# Binder mutations against a Vibrio N-acetyltransferase domain-containing protein

The target is an N-acetyltransferase domain-containing protein from Vibrio.

Target sequence: MGYTVRNAVRDEANQIAKIHVDSWQVAYRGLMPQSYIDQFTRERRERMWTRVMTEQLANLIVVEKQKEIVGFLSYELPNHSSEDKTAIVTCCYVSPLYFGQGAGSALFDELETRLLSTPVMQISLKALDTNKQGLNFYKKCGFVRSGEEESEVIDDMTLNDVTLVKYIART

Starting minibinder: MLRPVKLTKAQAREVERRAREAAREMTGGKLVIVLMNDNGEPVVTVDDLDSDERVTASFRLSGEPPEVLDPDAPPVKLPLIR

Co-folded model of the target and the binder:
């Protein structure tokens, strides 16, 4: 059972990139144009995550099982001078080999624990409306639709993102 | 001279929309940085985090202009990562 969640370290960008690519190839097959999915190589994703970590563009945590990274989550805290008390999850992906085994829940449990020591009042994220597996996961985590949507056309496919929110319960 | 700005939530949403439009040919994860020029127009730089490609655009926002901050203030960053 034992998942450990911790901050990513910079030399892990290649491992995180592999999970990102593998998860996209499985989760978005048939939901996005295949040629679009294929553009995001492991090398391109590694470059991105290296930059994110070196420039501190987002907070990045990983979930491990038996010392193997099996998933990751990236998030942004609101600006310290902002009225907005929303943390934004920018990515949450689990290796296809570990789908449905609690790794995603472990990532969100750690995130929510971290947010209890901040002024953050809610979490927001976007998900593709046709990604039923992802939407079901977020619903089980306590997310609800905000009603906001955004569409984009890529290679004759319309991709519609829905915004999901979860308020952080404090006792 | 480019100056940092503070955006309201509505202004940030409009900037995100305009940045996505300006960078519609970029495919990777994006970082949007917003500054103000001497003409009171936001200047948006959109970096493709996957490939180091960059687009710059300026435009007038709806409504009131954004609040301009001290030069030492951090710029607004809007990461658009997928």

All structures and binding outcomes here are computer predictions, not measurements.

## 1. Thr27 to Phe

The starting design is our first template, the best design so far. Its loop residue Thr27 hydrogen-bonds to target Arg44. If Phe is introduced, the predicted verdict is severe impairment. The candidate has no reliable pose, so the lost hydroxyl is only a possible cause.

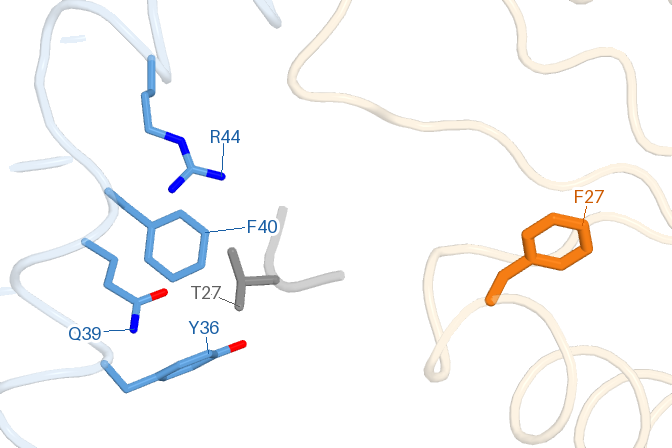
Thr27 to Phe on the earlier pose, with the old side chain gray, the new one orange, and target Tyr36, Gln39, Phe40 and Arg44 blue. In every panel, a dashed line is a polar contact in that particular model; the text follows the consensus of the predictions, so the two can differ.

## 2. Glu16 to Gln and Asp47 to Tyr

The binder's helical Glu16 and strand residue Asp47 form salt bridges with target Lys126 and Arg51, respectively. Think of this pair as a large downgrade to predicted binding. No dependable complex emerges. Both mutations remove a charge, and we cannot separate their effects.

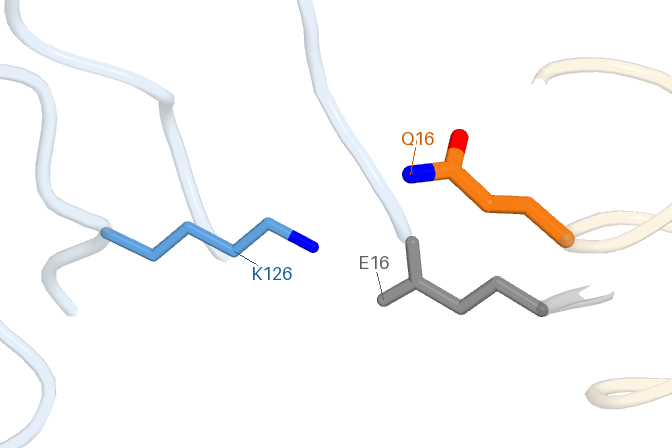
Glu16 to Gln on the earlier pose, beside target Lys126.

## 3. Leu49 to Tyr

Binder loop residue Leu49 rests against target Met48, Arg51 and Leu57. For modelled binding, Tyr is highly detrimental. Its placement is uncertain, but this largely nonpolar patch may accommodate an aromatic ring poorly.

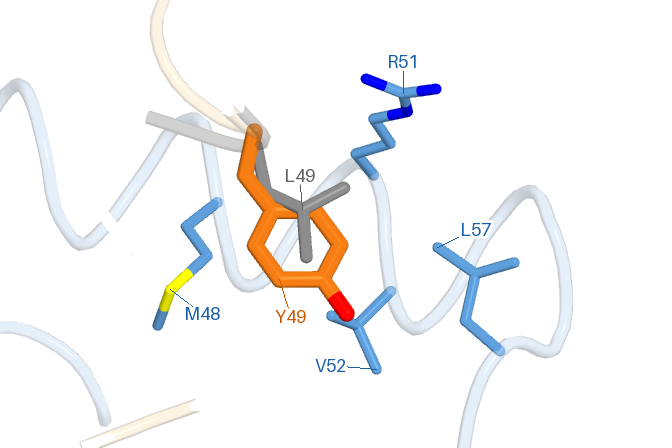
Leu49 to Tyr, with target Met48, Arg51, Val52 and Leu57.

## 4. Asp47 to Gln

Now binder Asp47, the partner of target Arg51, changes alone. If Gln is tested, it should come out far behind the template. No convincing pose forms. Plausibly, the polar amide gives up the salt bridge and offers little in return.

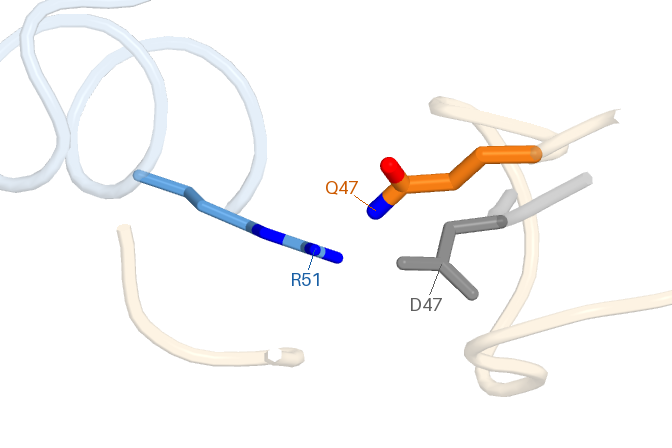
Asp47 to Gln on the earlier pose, beside target Arg51.

## 5. Asp50 to Glu

Binder loop residue Asp50 pairs with target Arg44 and Arg45, touches Met48 and makes a backbone hydrogen bond with Arg47. With Glu introduced, the computed verdict is improvement, and this candidate becomes the template.

Glu50 keeps the salt bridges and packing but loses the Arg47 bond. Binder Thr27 and Arg82 gain backbone hydrogen bonds with target Arg44 and Arg45, respectively. The longer acid may reach the arginines while letting its neighbours settle.

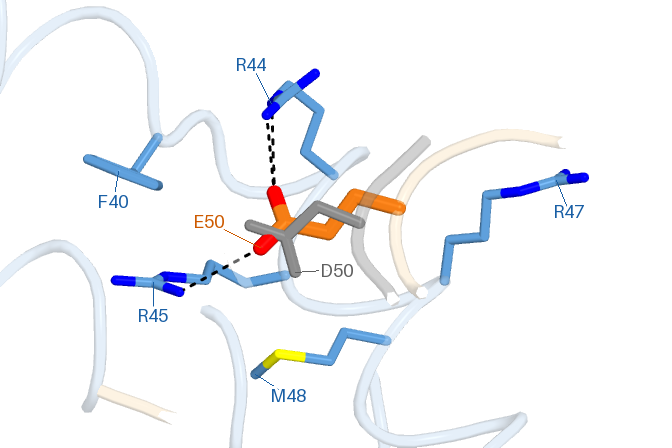
Asp50 to Glu, with target Phe40, Arg44, Arg45, Arg47 and Met48.

## 6. Thr27 to Leu

Binder Thr27 now lies against target Tyr36, Gln39 and Phe40, hydrogen-bonding with Gln39 and Arg44. Think of Leu as a major predicted downgrade. Without a trustworthy pose, contacts cannot tell us why.

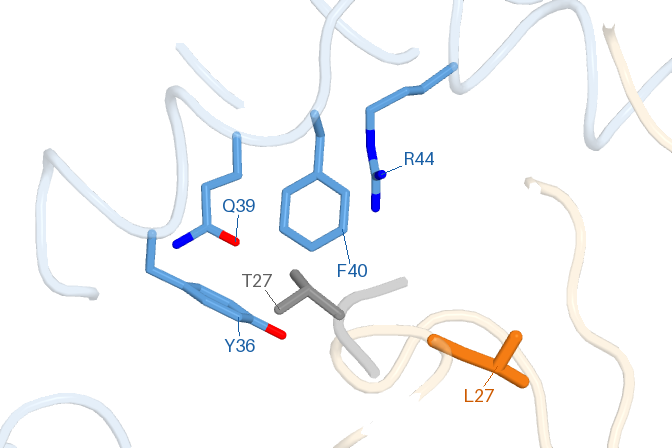
Thr27 to Leu on the earlier pose, near target Tyr36, Gln39, Phe40 and Arg44.

## 7. Leu31 to Ile

Leu31, on the binder's first strand, touches target Leu57. For predicted binding, Ile is neutral, and the template stays. Ile31 keeps that contact, suggesting that either aliphatic shape serves.

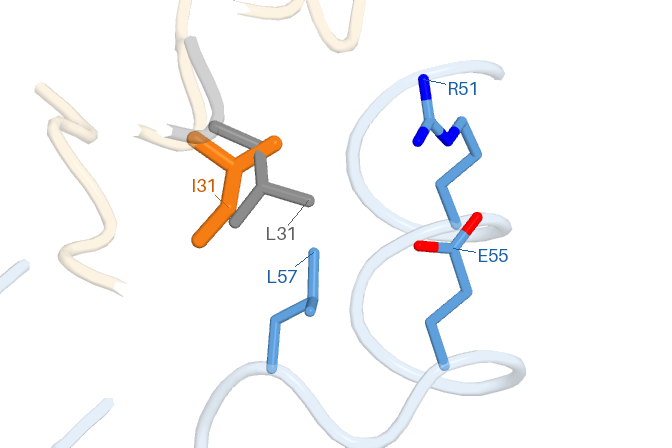
Leu31 to Ile, with target Arg51, Glu55 and Leu57.

## 8. Thr27 to Tyr

We return to binder Thr27, beside target Tyr36, Gln39, Phe40 and Arg44. If Tyr is tested, it should trail the template badly. The binder cannot be placed reliably; apparently a hydroxyl alone does not replace threonine.

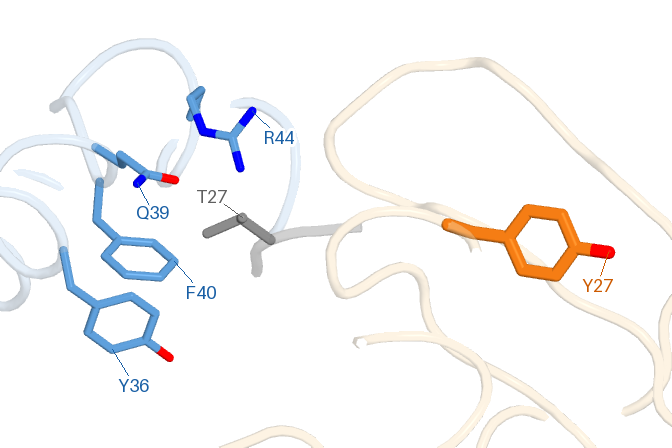
Thr27 to Tyr on the earlier pose, near target Tyr36, Gln39, Phe40 and Arg44.

## 9. Leu7 to Gly and Ser51 to Ala

Binder loop residues Leu7 and Ser51 graze target Ser81 and Arg47, respectively. If both mutations are introduced, the expected verdict is severe impairment. The pose is unresolved, and such light contacts do not explain it. Glycine might loosen the fold, but neither mutation is tested alone.

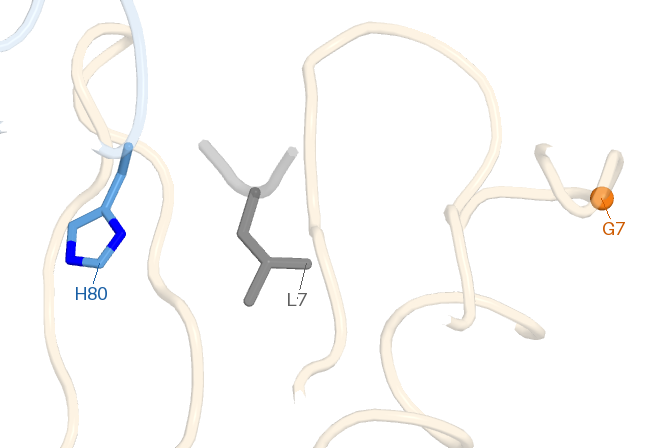
Leu7 to Gly on the earlier pose, near target His80.

## 10. Pro79 to Leu

Pro79, on the binder's fourth strand, meets target Leu57 and Glu76. Think of Leu as a large upgrade to predicted binding. It joins the template.

Leu79 keeps the same partners. Elsewhere, binder Glu16 regains its salt bridge with target Lys126, binder Arg82 trades a bridge with target Glu152 for a backbone hydrogen bond with Trp24, and binder Thr27 loses its backbone bond. Leucine may fill the space better, and it restores the backbone NH that proline lacks, which could suit the strand.

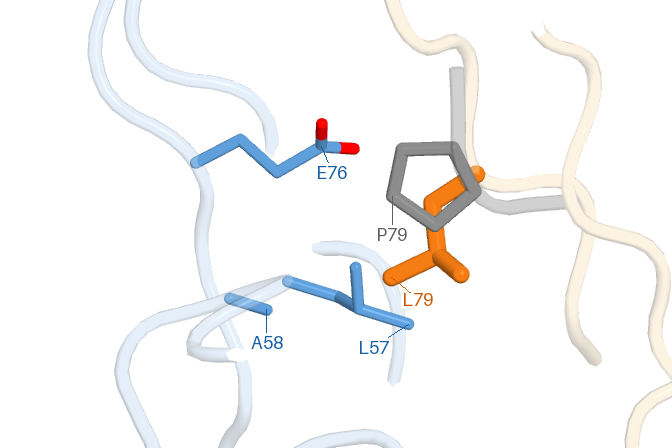
Pro79 to Leu, with target Leu57, Ala58 and Glu76.

## 11. Pro42 to Ile and Asp48 to Asn

On the binder's second strand, Pro42 has no lasting target contact and Asp48 brushes target Arg44. For modelled binding, the pair is beneficial, and both mutations enter the template.

Ile42 still lacks a steady partner, while Asn48 skims target Arg44 and Arg51. Binder Thr27 recovers its packing against target Gln39 and Phe40 and its backbone bond with Arg44. The benefit may be indirect, through strand geometry, and neither mutation can claim it alone.

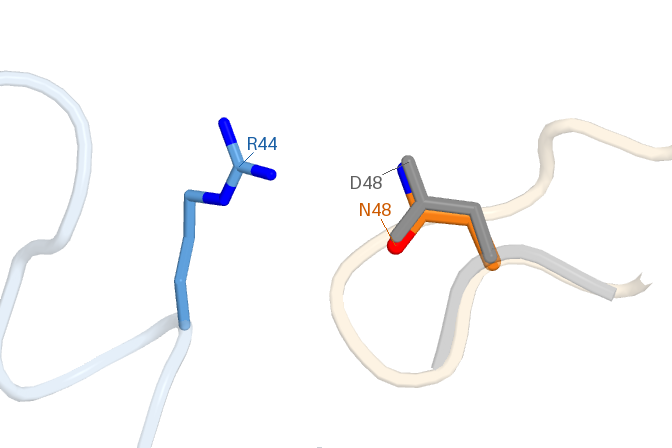
Asp48 to Asn, beside target Arg44.

## 12. Thr27 to Trp

Binder Thr27 again contacts target Tyr36, Gln39, Phe40 and Arg44. If Trp is tested, it should come out level with the template, which keeps Thr.

Trp27 preserves those contacts and reaches target Asp155, while binder Arg82 loses its bond with target Arg45. Bulk alone therefore cannot explain the Phe, Leu and Tyr results, although those arise on earlier templates.

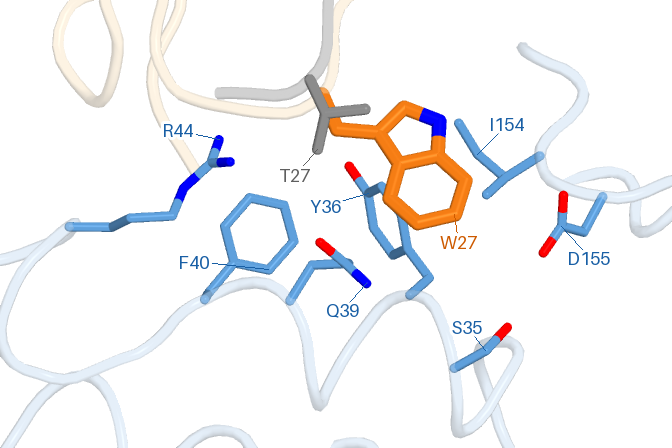
Thr27 to Trp, with target Tyr36, Gln39, Phe40, Arg44 and Asp155.

## 13. Asn48 to Glu and Val76 to Thr

Binder Asn48 lightly touches target Arg44 and Arg51, and binder loop residue Val76 grazes target Asn79. With both mutations, the predicted verdict is no appreciable change, and neither is kept.

Glu48 forms a salt bridge with target Arg44, and Thr76 has no stable partner. Other bridges appear, but binder Thr27 and Glu50 lose contact with target Phe40, so gains and losses may cancel.

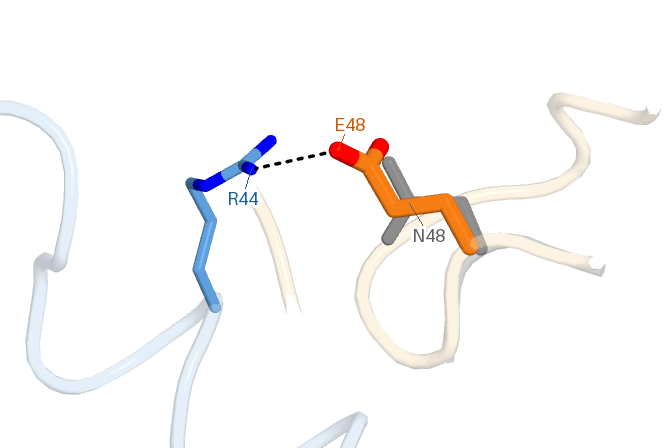
Asn48 to Glu, beside target Arg44.

## 14. Leu49 to Phe

Binder Leu49 nestles against target Met48 and Arg51, sharing a backbone-to-backbone hydrogen bond with Met48. Think of Phe as a downgrade to computed binding.

The ring adds contacts with target Val52 and Leu57, but the backbone bond disappears, as does the bond from binder Ser51 to target Arg47. An aromatic ring may displace this loop, which would also fit the Tyr result.

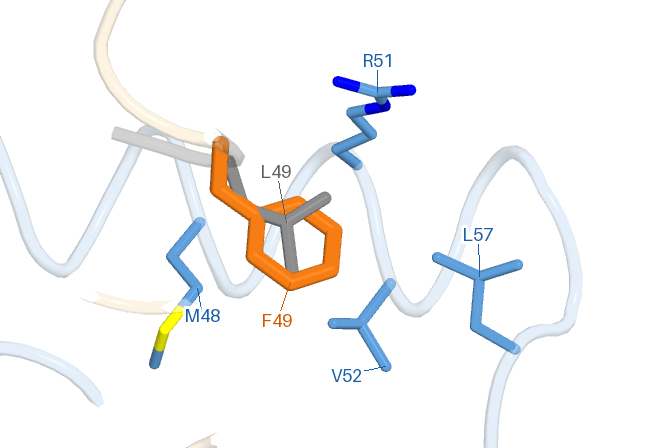
Leu49 to Phe, with target Met48, Arg51, Val52 and Leu57.

## 15. Gly29 to Ser and Asn48 to Arg

Binder loop residue Gly29 just reaches target Met48, while binder Asn48 brushes target Arg44 and Arg51. For predicted binding, this pair is strongly detrimental.

Ser29 leans on target Met48. Arg48 gains a backbone hydrogen bond with target Arg51 but brings positive charge close to Arg44. Repulsion is a plausible cause, though losing glycine's flexibility could also matter.

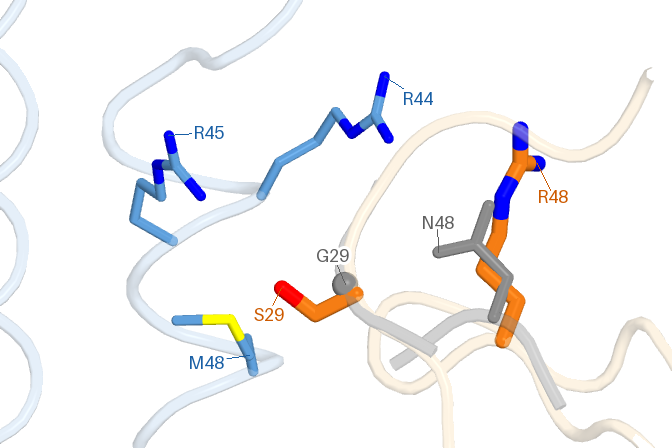
Asn48 to Arg and Gly29 to Ser, with target Arg44, Arg45 and Met48.

## 16. Asp47 to Asn and Ile81 to Glu

Binder Asp47 pairs with target Arg51, and Ile81, in the binder's tail, sits among target Met48, Trp49, Thr90 and Cys91. If this candidate is tested, it should fall far behind the template.

Asn47 loses the salt bridge. Glu81 hydrogen-bonds to target Ser74 and Thr90 but leaves Met48 and Trp49. A charge in this mostly nonpolar pocket is probably costly, although either mutation could drive the loss.

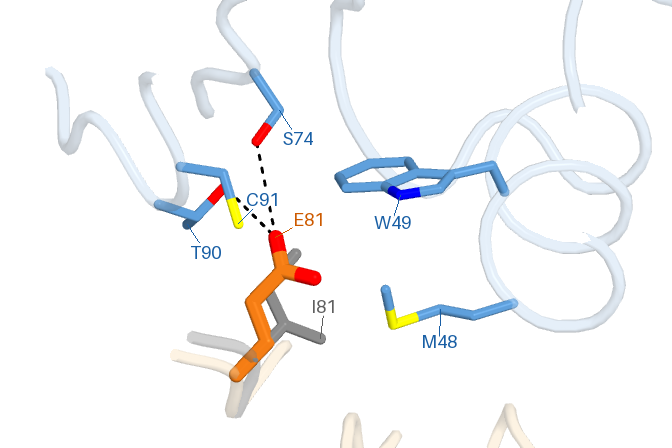
Ile81 to Glu, with target Met48, Trp49, Ser74, Thr90 and Cys91.

## 17. Leu31 to Val and Asp47 to Leu

Binder Leu31 touches target Leu57, and binder Asp47 bridges to target Arg51. If both mutations are introduced, the modelled verdict is essentially no change, so the template stands.

Val31 keeps its partner, and Leu47 lies against target Arg51. Nonpolar packing may substitute for the salt bridge in a way the amides cannot, though Leu47 is not tested alone.

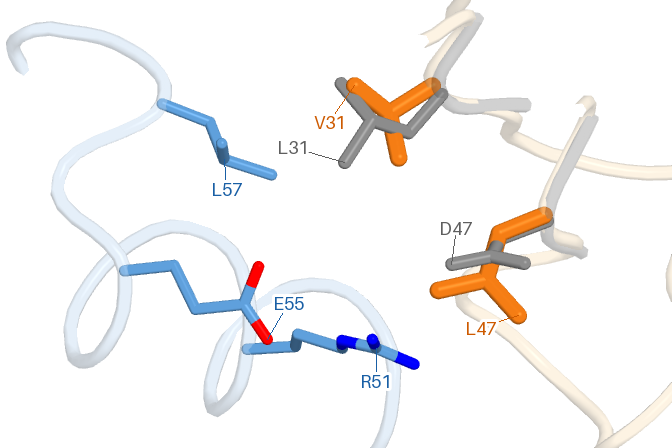
Leu31 to Val and Asp47 to Leu, with target Arg51, Glu55 and Leu57.

## What the target wants

Candidate 11 is the best design, far ahead of the start in predicted binding and with a confidently modelled interface. It carries Pro42 to Ile, Asp48 to Asn, Asp50 to Glu and Pro79 to Leu.

Final sequence: MLRPVKLTKAQAREVERRAREAAREMTGGKLVIVLMNDNGEIVVTVDNLESDERVTASFRLSGEPPEVLDPDAPPVKLLLIR

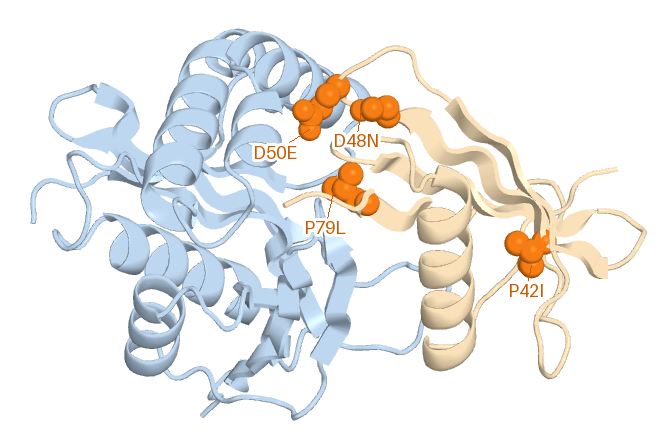
The final complex, with the target pale blue, the binder pale orange and the mutated side chains as orange spheres.

The predictions favor acids facing the target's arginine-rich helix: binder Glu50 for Arg44 and Arg45, binder Asp47 for Arg51, and binder Asp52 for Arg47. Leu is tolerated at binder position 47 alongside Val31. Binder Arg13, Glu16 and Arg82 add salt bridges with target Glu148, Lys126 and Asp161, respectively, though none is tested alone.

They also favor aliphatic packing by binder Leu49, Leu79 and Ile81, with Leu or Ile at 31. Binder position 27 suits Thr, or Trp on the final template.

On the templates tried, the predictions argue against Phe or Tyr at binder position 49, Gln at 47, and Phe, Leu or Tyr at 27. Paired mutations also cast suspicion on a positive charge at 48 and an acid at 81.